The target was a longin domain-containing protein from Peronosporaceae, possibly a single domain of it. The site combined a helix, an adjoining loop and neighboring strands. The binder was a nanobody, numbered sequentially along its chain. All structures and binding effects described here were computed, not measured.

Target sequence: MSIFYCVVANSHCPLAEHSNGGDKSMNEFAQKLLKKLNLAEDAVESMDFDGKTYSYRVDNEVAYVCVTNAAFGKSSAALFLKHINQLFDNQFGIRGKATKLKLDMNRDFAPTLKKQMVSLERQ

Starting binder: QVQLAESGGGLVQPGGSLRLSCSASGGSAELFFMGWYRQAPGKQRELVASILLGSRSNTNYADSVKGRFTISRDNVEKRVYLEMNNLKPEDTAVYYCNAESADDEYWGQGTQVTVSS

Backbone model:
Amino acid sequence: MSIFYCVVANSHCPLAEHSNGGDKSMNEFAQKLLKKLNLAEDAVESMDFDGKTYSYRVDNEVAYVCVTNAAFGKSSAALFLKHINQLFDNQFGIRGKATKLKLDMNRDFAPTLKKQMVSLERQ
Amino acid sequence: QVQLAESGGGLVQPGGSLRLSCSASGGSAELFFMGWYRQAPGKQRELVASILLGSRSNTNYADSVKGRFTISRDNVEKRVYLEMNNLKPEDTAVYYCNAESADDEYWGQGTQVTVSS
């Protein structure tokens, strides 16, 4: 398992997410990180906590966060989030920035998150 | 246990400047967030400015202080600064340093800032 969790959020709420197993505590920390982000400033960063890497990308007031093991690598996580950003923008455009409905895009985008997360696992 | 030490508060005239400092020491918990909150008498504590402690700064400001206050960190130490310019009587409050780890939240004892003629 290399990517354990991914969540997409705007300044109002989470929009879509997928968990690929793992510990609830890592999902909870990813949510804490989301609440602290300033989405007015674009960013690509990673943080190491408790043996996991928490990576985030902010683009045009939308945040993309994933949780990986250290072996996955911070550069690979950044590329993964860039790809998720491209897929999200292609599907939703500016609607993703504007909606105030929690998990508004989850039904439509969680399968995409799952597919991309699974396709990067190496067994 | 993480301990926070604040400094830099005081009395200043309107239009003046102060620089607050907060250092984090002790404990083994990795901090991901530091910030400044303030509380005036009879009011709720409010966020003034905050910074994520990743490799690049991600900062937030209350609307009332944007353009006047700047939060920054020392890249070498667990220390943050709040540069406060063009101070107004409305900025009078006790300013608290705050820090968070994954599991816990820490607070300093507070430093008084008074803006008065």
């Amino acid at each position: 398992m290399s990517i354990f969790y991914c969540v997409v959020a705007n300044s109002h709420c989470p929009l879509a997410e997928h968990s690929n197993g793992g510990d609830k505590s890592m999902n909870e920390f990813a949510q804490k990180l989301l609440k602290k982000l300033n989405l007015a400033e674009d960013a690509v960063e990673s943080m190491d906590f408790d043996g996991k890497t928490y990576s985030y990308r902010v683009d045009n007031e939308v945040a993309y966060v994933c949780v990986t093991n250290a072996a996955f690598g911070k550069s690979s996580a950044a590329l993964f989030l860039k790809h998720i950003n491209q897929l999200f923008d292609n599907q939703f455009g500016i609607r993703g920035k504007a909606t105030k409905l929690k998990l508004d895009m989850n039904r439509d985008f969680a399968p995409t998150l799952k597919k991309q997360m699974v396709s990067l696992e190496r067994q | 246990q993480v301990q926070l030490a604040e400094s830099g508060g005081g009395l200043v005239q309107p239009g003046g400047s102060l620089r607050l400092s907060c250092s984090a020491s002790g404990g083994s918990a990795e901090l991901f967030f530091m910030g400044w909150y303030r509380q005036a008498p009879g009011k709720q504590r409010e966020l003034v400015a905050s910074i994520l402690l990743g490799s690049r700064s991600n900062t937030n400001y209350a609307d009332s202080v944007k353009g006047r206050f700047t939060i920054s960190r020392d890249n070498v130490e667990k220390r943050v600064y709040l540069e406060m310019n063009n101070l107004k009587p409305e900025d009078t409050a006790v300013y608290y340093c705050n820090a968070e780890s994954a599991d816990d939240e820490y607070w300093g004892q507070g430093t008084q800032v008074t803006v008065s003629s």

In the starting model, binder Phe32, Phe33 and Leu52 lay against the target helix, which carries Phe29, Lys32, Leu33 and Lys36. CDR2 also reached target Leu37 and Asn38 in the loop and Glu45 on a strand, while CDR3 met the helix lysines. This design was the first reference.

## Candidate 1

The predicted effect of Gly54→Ala/Thr59→Tyr, both in CDR2, was neutral. Ala54 rested against target Met47, which glycine had only grazed, and Tyr59 kept the backbone hydrogen bond to target Asn38. At target Glu45, a hydrogen bond from binder Ser57 appeared while the salt bridge from Arg56 disappeared. The reference was unchanged.

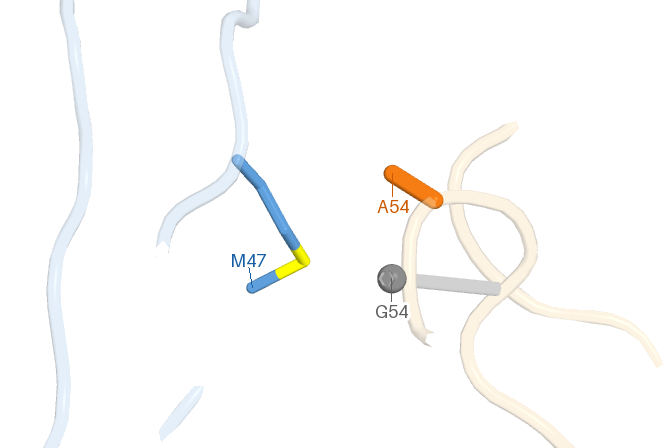
Gly54→Ala beside target Met47, with the old side chain in gray, the new one in orange and target residues in blue. Here and below, any dashes link polar atoms that lie close in one sampled model; some don't hold up in repeat predictions, and the text doesn't count them.

## Candidate 2

The binder bearing Arg56→Ser/Asp103→Met was predicted to engage the target about as tightly as the reference. Ser56 gave up all of arginine's contacts with target Glu45, and Met103 in CDR3 stayed peripheral. Binder Leu52 gained packing against target Tyr56, while Phe32 lost target Phe49. The salt bridge thus appeared dispensable, but neither swap was kept.

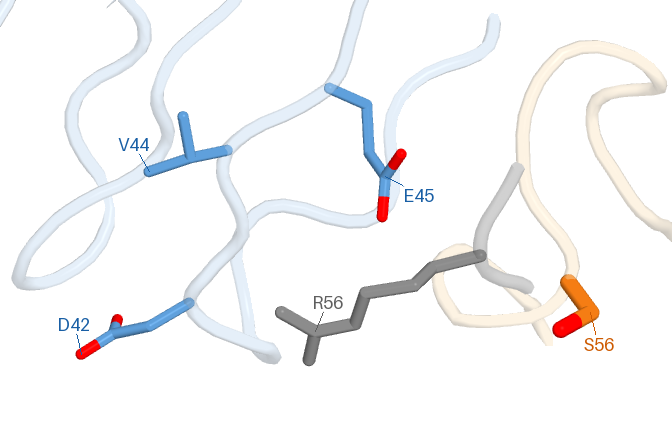
Arg56→Ser near target Asp42, Val44 and Glu45.

## Candidate 3

With Thr59→Asn in place, the modelled target was engaged about as well as by the reference, which stood. The backbone hydrogen bond to target Asn38 lapsed, as did binder Arg56's salt bridge. New hydrogen bonds from binder Ser55 to target Tyr56 and from Ser57 to target Glu45 may have compensated.

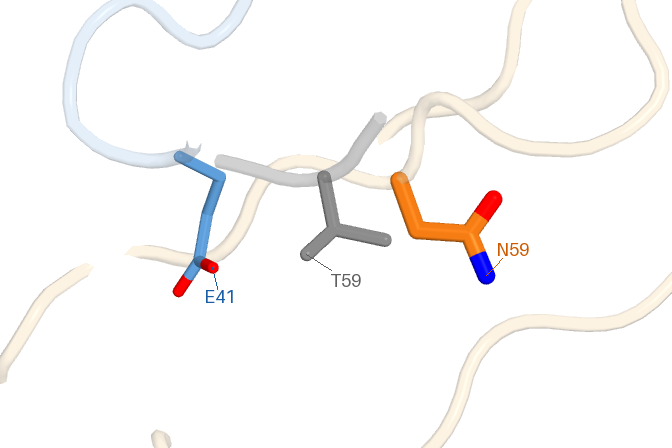
Thr59→Asn near target Glu41.

## Candidate 4

The computed effect of Leu52→Gln/Gly54→Glu was strongly detrimental, and the pair was rejected. No reliable binding geometry emerged. Leu52 had nestled against target Leu33, Lys36 and Leu37, a largely nonpolar patch probably ill suited to an amide, and Glu54 added charge near target Met47. Either swap could have been responsible.

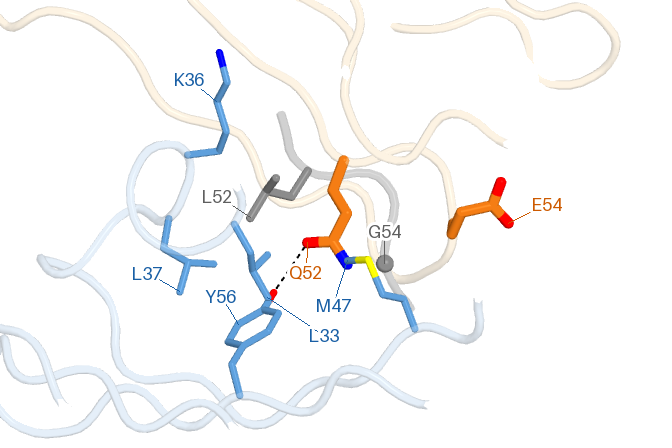
Leu52→Gln/Gly54→Glu with target Leu33, Lys36, Leu37, Met47 and Tyr56.

## Candidate 5

The binder bearing Phe32→Glu/Asp103→Tyr was predicted to bind far less tightly than the reference and was dropped. It could not be placed with confidence. Phe32 in CDR1 had packed against target Phe29, Lys36 and Phe49, whereas Asp103 had been marginal. Replacing that ring with a carboxylate was the likelier cause, although the swaps were not separated.

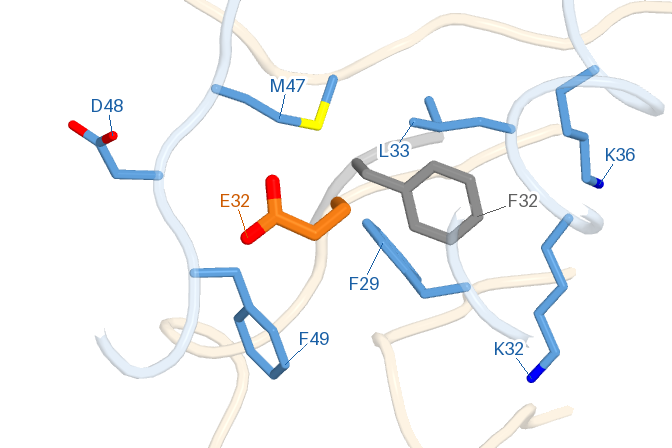
Phe32→Glu among target Phe29, Leu33, Lys36 and Phe49.

## Candidate 6

With Leu31→Phe in CDR1, predicted engagement was worse than for the reference, and the swap was discarded. Both side chains only brushed target Phe49. Binder Arg56 lost its salt bridge, but that had also happened in neutral candidates, so the contacts did not explain the decline.

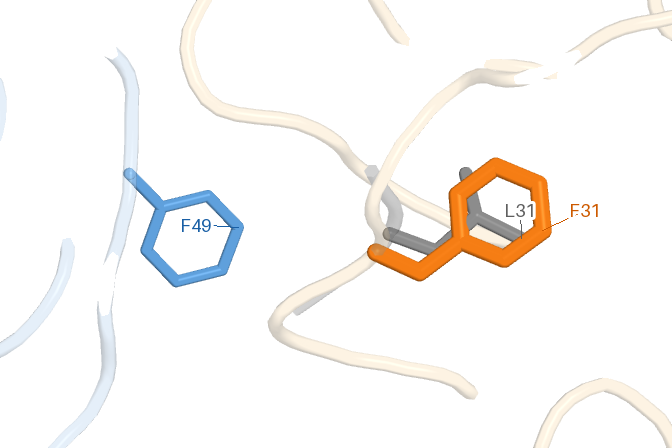
Leu31→Phe beside target Phe49.

## Candidate 7

The predicted effect of Ser55→Leu/Thr59→Asp was neutral, leaving the reference in place. Leu55 traded serine's hydrogen bond to target Glu45 for packing along Glu45, Ser46, Met47 and Tyr56, and binder Asn58 gained a hydrogen bond to that tyrosine. Asp59 lost the bond to target Asn38. Gains and losses may have cancelled.

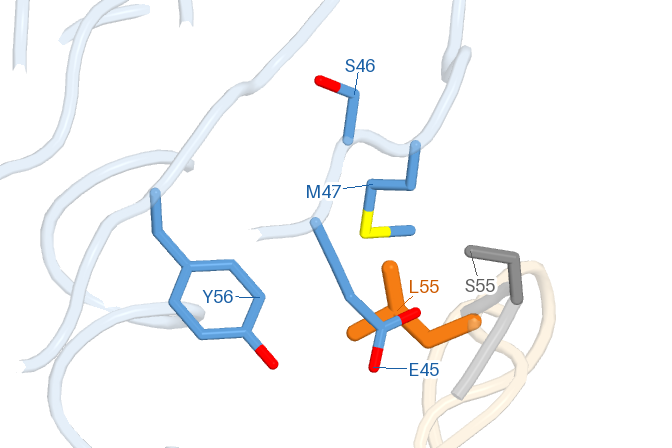
Ser55→Leu against target Glu45, Ser46, Met47 and Tyr56.

## Candidate 8

The binder bearing Leu31→Ile/Asn58→His was computed to bind about as tightly as the reference and was not adopted. Ile31 made no lasting contact. His58 preserved asparagine's packing on target Leu37 and Asn38 and its hydrogen bond to the Asn38 backbone, and also reached target Tyr56. Another hydrogen-bonding side chain therefore seemed acceptable beside this loop.

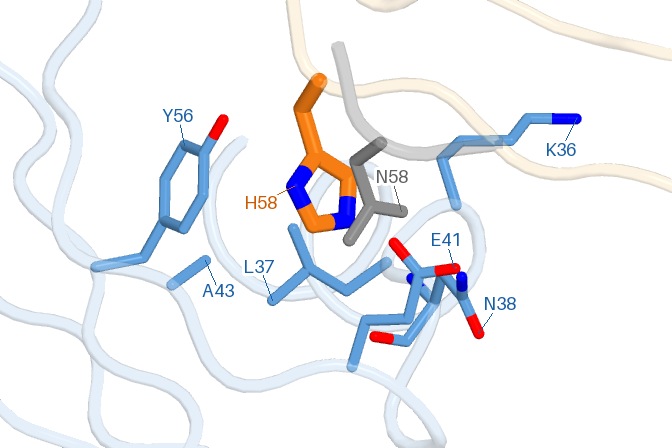
Asn58→His near target Leu37, Asn38 and Tyr56.

## Candidate 9

With Phe32→Asn/Ser57→Gln in place, predicted engagement was far worse than for the reference, and both were rejected. No dependable pose was found. Ser57 had held no stable contact in the reference, so suspicion again fell on the loss of Phe32, whose packing a small amide could hardly reproduce.

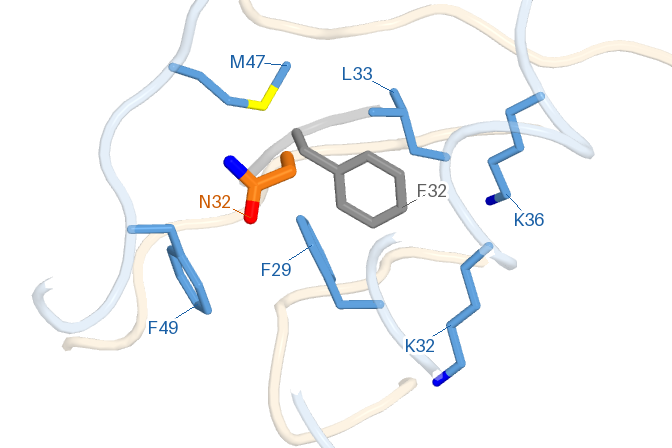
Phe32→Asn among target Phe29, Leu33, Lys36 and Phe49.

## Candidate 10

The modelled effect of Ser101→Asp in CDR3 was neutral, and it was not retained. Like serine, aspartate only skirted target Lys32, apparently too distant to profit from the opposite charge.

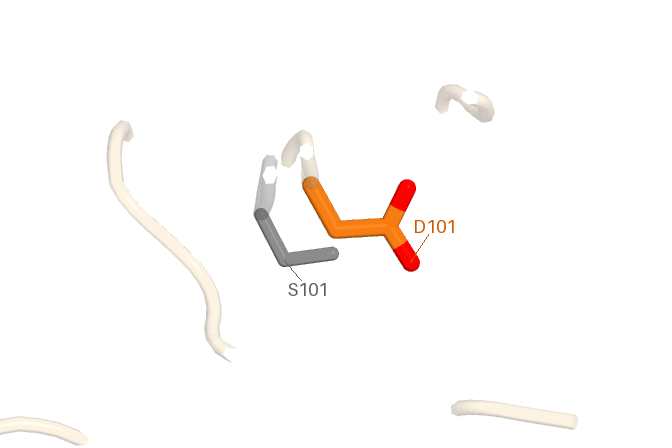
Ser101→Asp, with no target residue close enough to be drawn.

## Candidate 11

The binder bearing Phe33→Tyr/Arg56→Leu was predicted to engage the target more tightly than the reference, and replaced it. Tyr33 in CDR1 still packed against target Lys36. Leu56 kept only the backbone hydrogen bond to target Glu45, and binder Ser57 gained a hydrogen bond to that residue. Similar changes had been neutral in Candidate 1, so the source of the gain remained unclear.

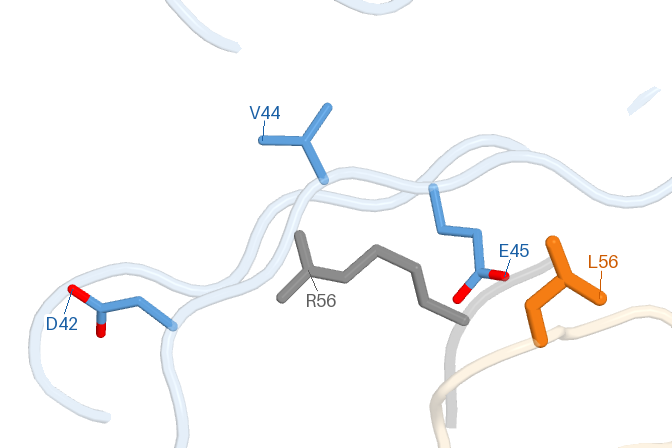
Arg56→Leu near target Asp42, Val44 and Glu45.

## Candidate 12

With Ser55→Glu/Leu56→Phe in place, predicted engagement was better than for the reference, and both swaps were carried forward. Where leucine had offered only a backbone bond, Phe56 packed against target Leu33, Glu45, Ser46, Met47 and Tyr56, bridging helix and strands. Glu55, replacing a barely engaged serine, packed on target Met47, hydrogen-bonded to the Asp48 backbone and formed a salt bridge with Lys74.

Together these gains presumably outweighed the nearby like charge of target Asp48 and the contacts that binder Leu52 and Asn60 lost with target Lys36.

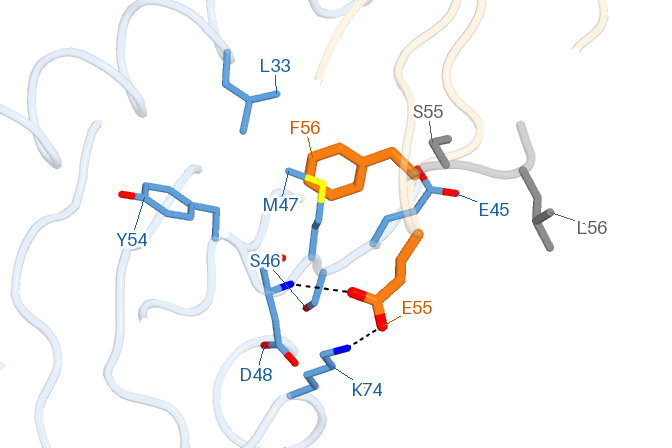
Ser55→Glu/Leu56→Phe with target Leu33, Glu45, Met47, Asp48 and Lys74, the old binder laid onto the new pose.

## Candidate 13

The predicted effect of Glu30→Ile/Gly54→Asp was strongly detrimental, so the reference stood. Ile30 packed on target Phe49 as glutamate had. Asp54 gained contact with target Met47 and a hydrogen bond to Tyr56, but sat near the like-charged Glu45, and binder Glu55 lost its hold on Met47 and Asp48. Both acidic residues tried at position 54 accompanied large declines, unlike alanine, suggesting a charge mismatch, though neither was tested alone.

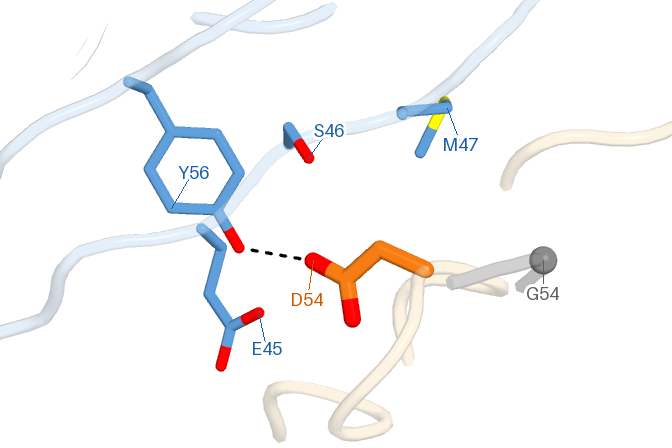
Gly54→Asp near target Glu45, Ser46, Met47 and Tyr56.

## Candidate 14

The binder bearing Leu53→Val/Asn58→Leu was predicted to bind far less tightly than the reference and was set aside. Its placement was unreliable. Leu53 had scarcely met target Met47, whereas Asn58 had hydrogen-bonded to the target Asn38 backbone. A leucine side chain cannot make that bond, a plausible cause, although Val53 might also have disturbed CDR2.

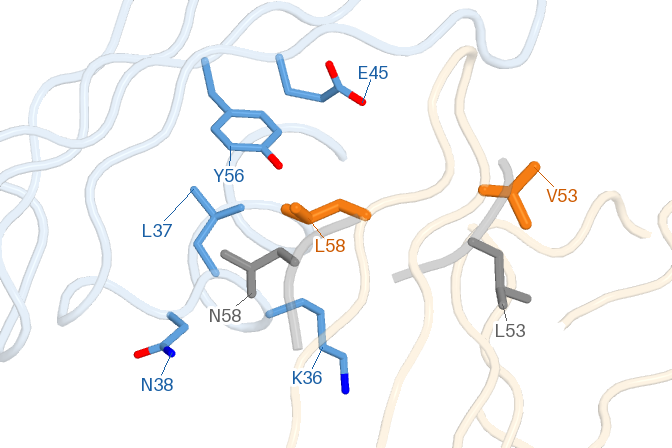
Leu53→Val/Asn58→Leu with target Lys36, Leu37, Asn38, Glu45 and Tyr56.

## Candidate 15

With Asn58→Gln alone, the modelled target was engaged better than by the reference, and this design took its place. Gln58 gave up packing on target Leu37 but kept its Asn38 contacts, added a hydrogen bond to the Glu41 backbone, and bonded through its own backbone to Glu45. The extra methylene probably let the amide reach further along the loop. Binder Glu100 also gained a salt bridge with target Lys32 and packing on Lys36.

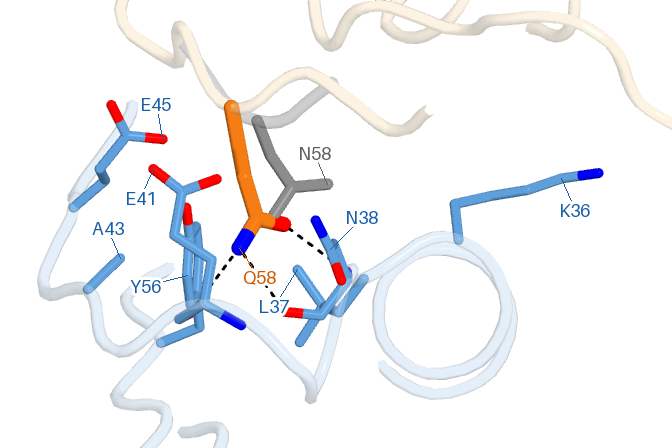
Asn58→Gln near target Leu37, Asn38, Glu41 and Glu45.

## Candidate 16

The computed effect of Phe32→Leu/Leu52→His was strongly detrimental, and neither swap survived. No credible pose was obtained. Binder Phe32 had covered target Phe29, Lys32, Leu33 and Lys36, while Leu52 by now touched the target only lightly. A smaller residue at the former position or a more polar one at the latter could have unsettled the helix contact.

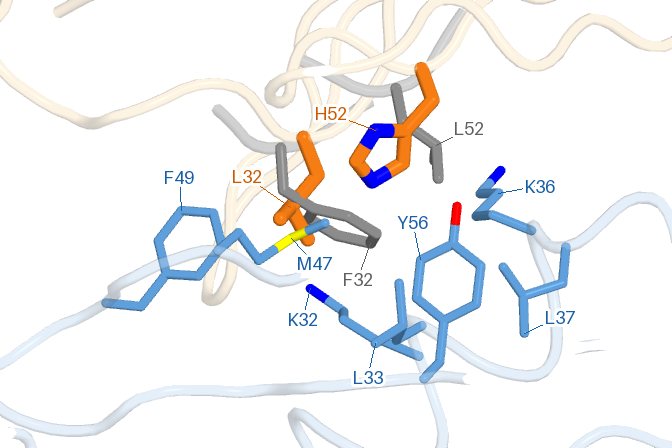
Phe32→Leu/Leu52→His with target Lys32, Leu33, Lys36, Leu37 and Phe49.

## Candidate 17

The binder bearing Glu55→Arg/Phe56→Arg was predicted to engage the target far less tightly than the reference and was rejected. Each arginine made only a backbone hydrogen bond to target Glu45. The aromatic packing and the salt bridge to target Lys74 vanished, and binder Ser57 and Gln58 lost their bonds to Glu45. Positive charge appeared a poor substitute, despite the acidic residues on this strand.

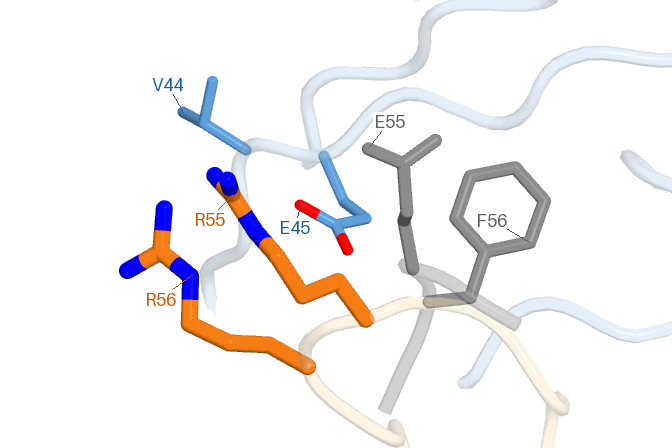
Glu55→Arg/Phe56→Arg near target Val44 and Glu45, the old binder laid onto the new pose.

## Candidate 18

With Phe56→Tyr in place, predicted engagement was far worse than for the reference, which was retained. Phenylalanine had touched target Leu33, Glu45, Ser46, Met47, Tyr54 and Tyr56, but tyrosine kept only Glu45. Binder Glu55 also lost target Met47 and Asp48. The pocket probably had no room or partner for the added hydroxyl.

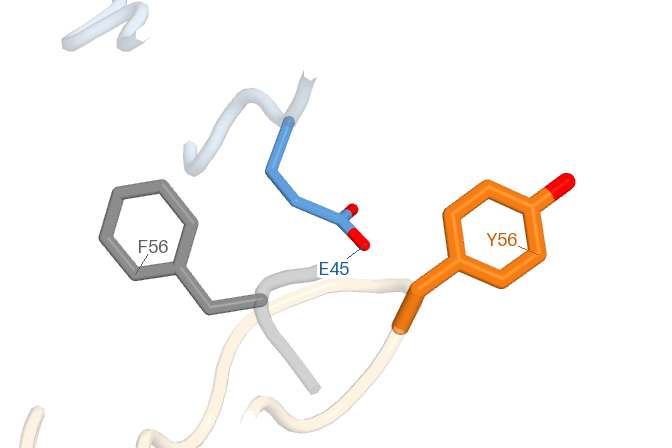
Phe56→Tyr beside target Glu45, the old binder laid onto the new pose.

## Candidate 19

The predicted effect of Phe32→Leu alone was strongly detrimental, and it was not kept. Leucine still packed on target Phe29, Lys32 and Leu33 but missed Lys36, and binder Gln58 lost its bond to the target Glu41 backbone. Hydrophobicity alone seemed insufficient here, in line with the large decline that accompanied every replacement of this ring.

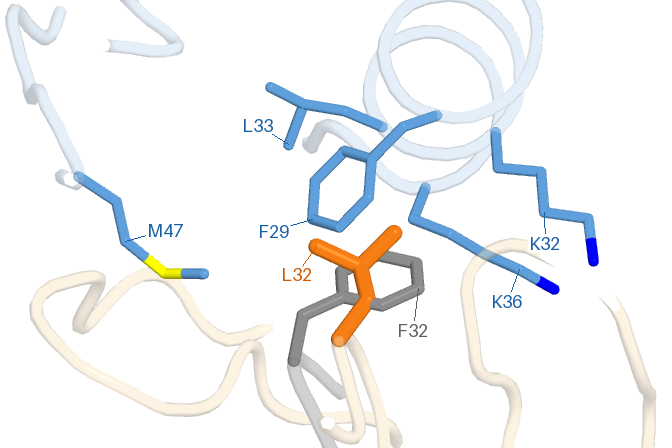
Phe32→Leu among target Phe29, Lys32, Leu33, Lys36 and Met47.

## Final design and target preferences

The best design was Candidate 15, which differed from the start by Phe33→Tyr/Ser55→Glu/Arg56→Phe/Asn58→Gln. It was predicted to bind far better than the starting binder, with a confidently modelled interface.

Final binder: QVQLAESGGGLVQPGGSLRLSCSASGGSAELFYMGWYRQAPGKQRELVASILLGEFSQTNYADSVKGRFTISRDNVEKRVYLEMNNLKPEDTAVYYCNAESADDEYWGQGTQVTVSS

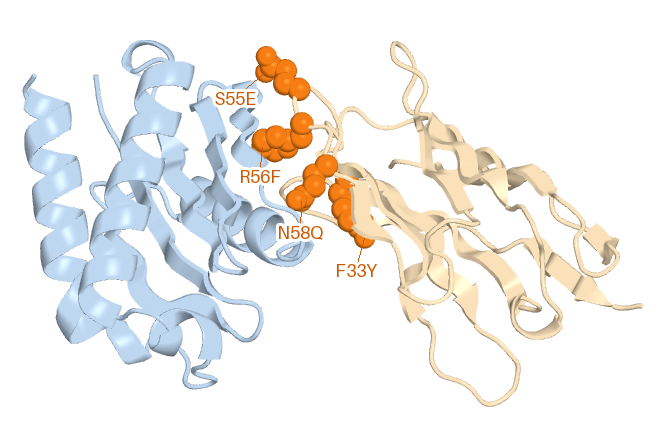
The final complex, with the target in pale blue, the binder in pale orange and side chains that differ from the start as orange spheres.

The predictions favored phenylalanine at binder position 32, against the target helix, and at 56, between target Leu33 and the strands. They also favored glutamine at 58, bonding to the target loop backbone. Glu55, paired with target Lys74, and Tyr33, on target Lys36, belonged to improved designs but were never isolated. Binder Glu100 complemented the helix lysines, though it was not varied, and positions 59 and 101 tolerated the swaps tried.

The predictions argued most directly against leucine at binder position 32, tyrosine at 56 and, less severely, phenylalanine at 31. Evidence from paired swaps also disfavored polar residues at 32 or 52, acidic residues at 54, leucine at 58, and arginines at 55 and 56 together.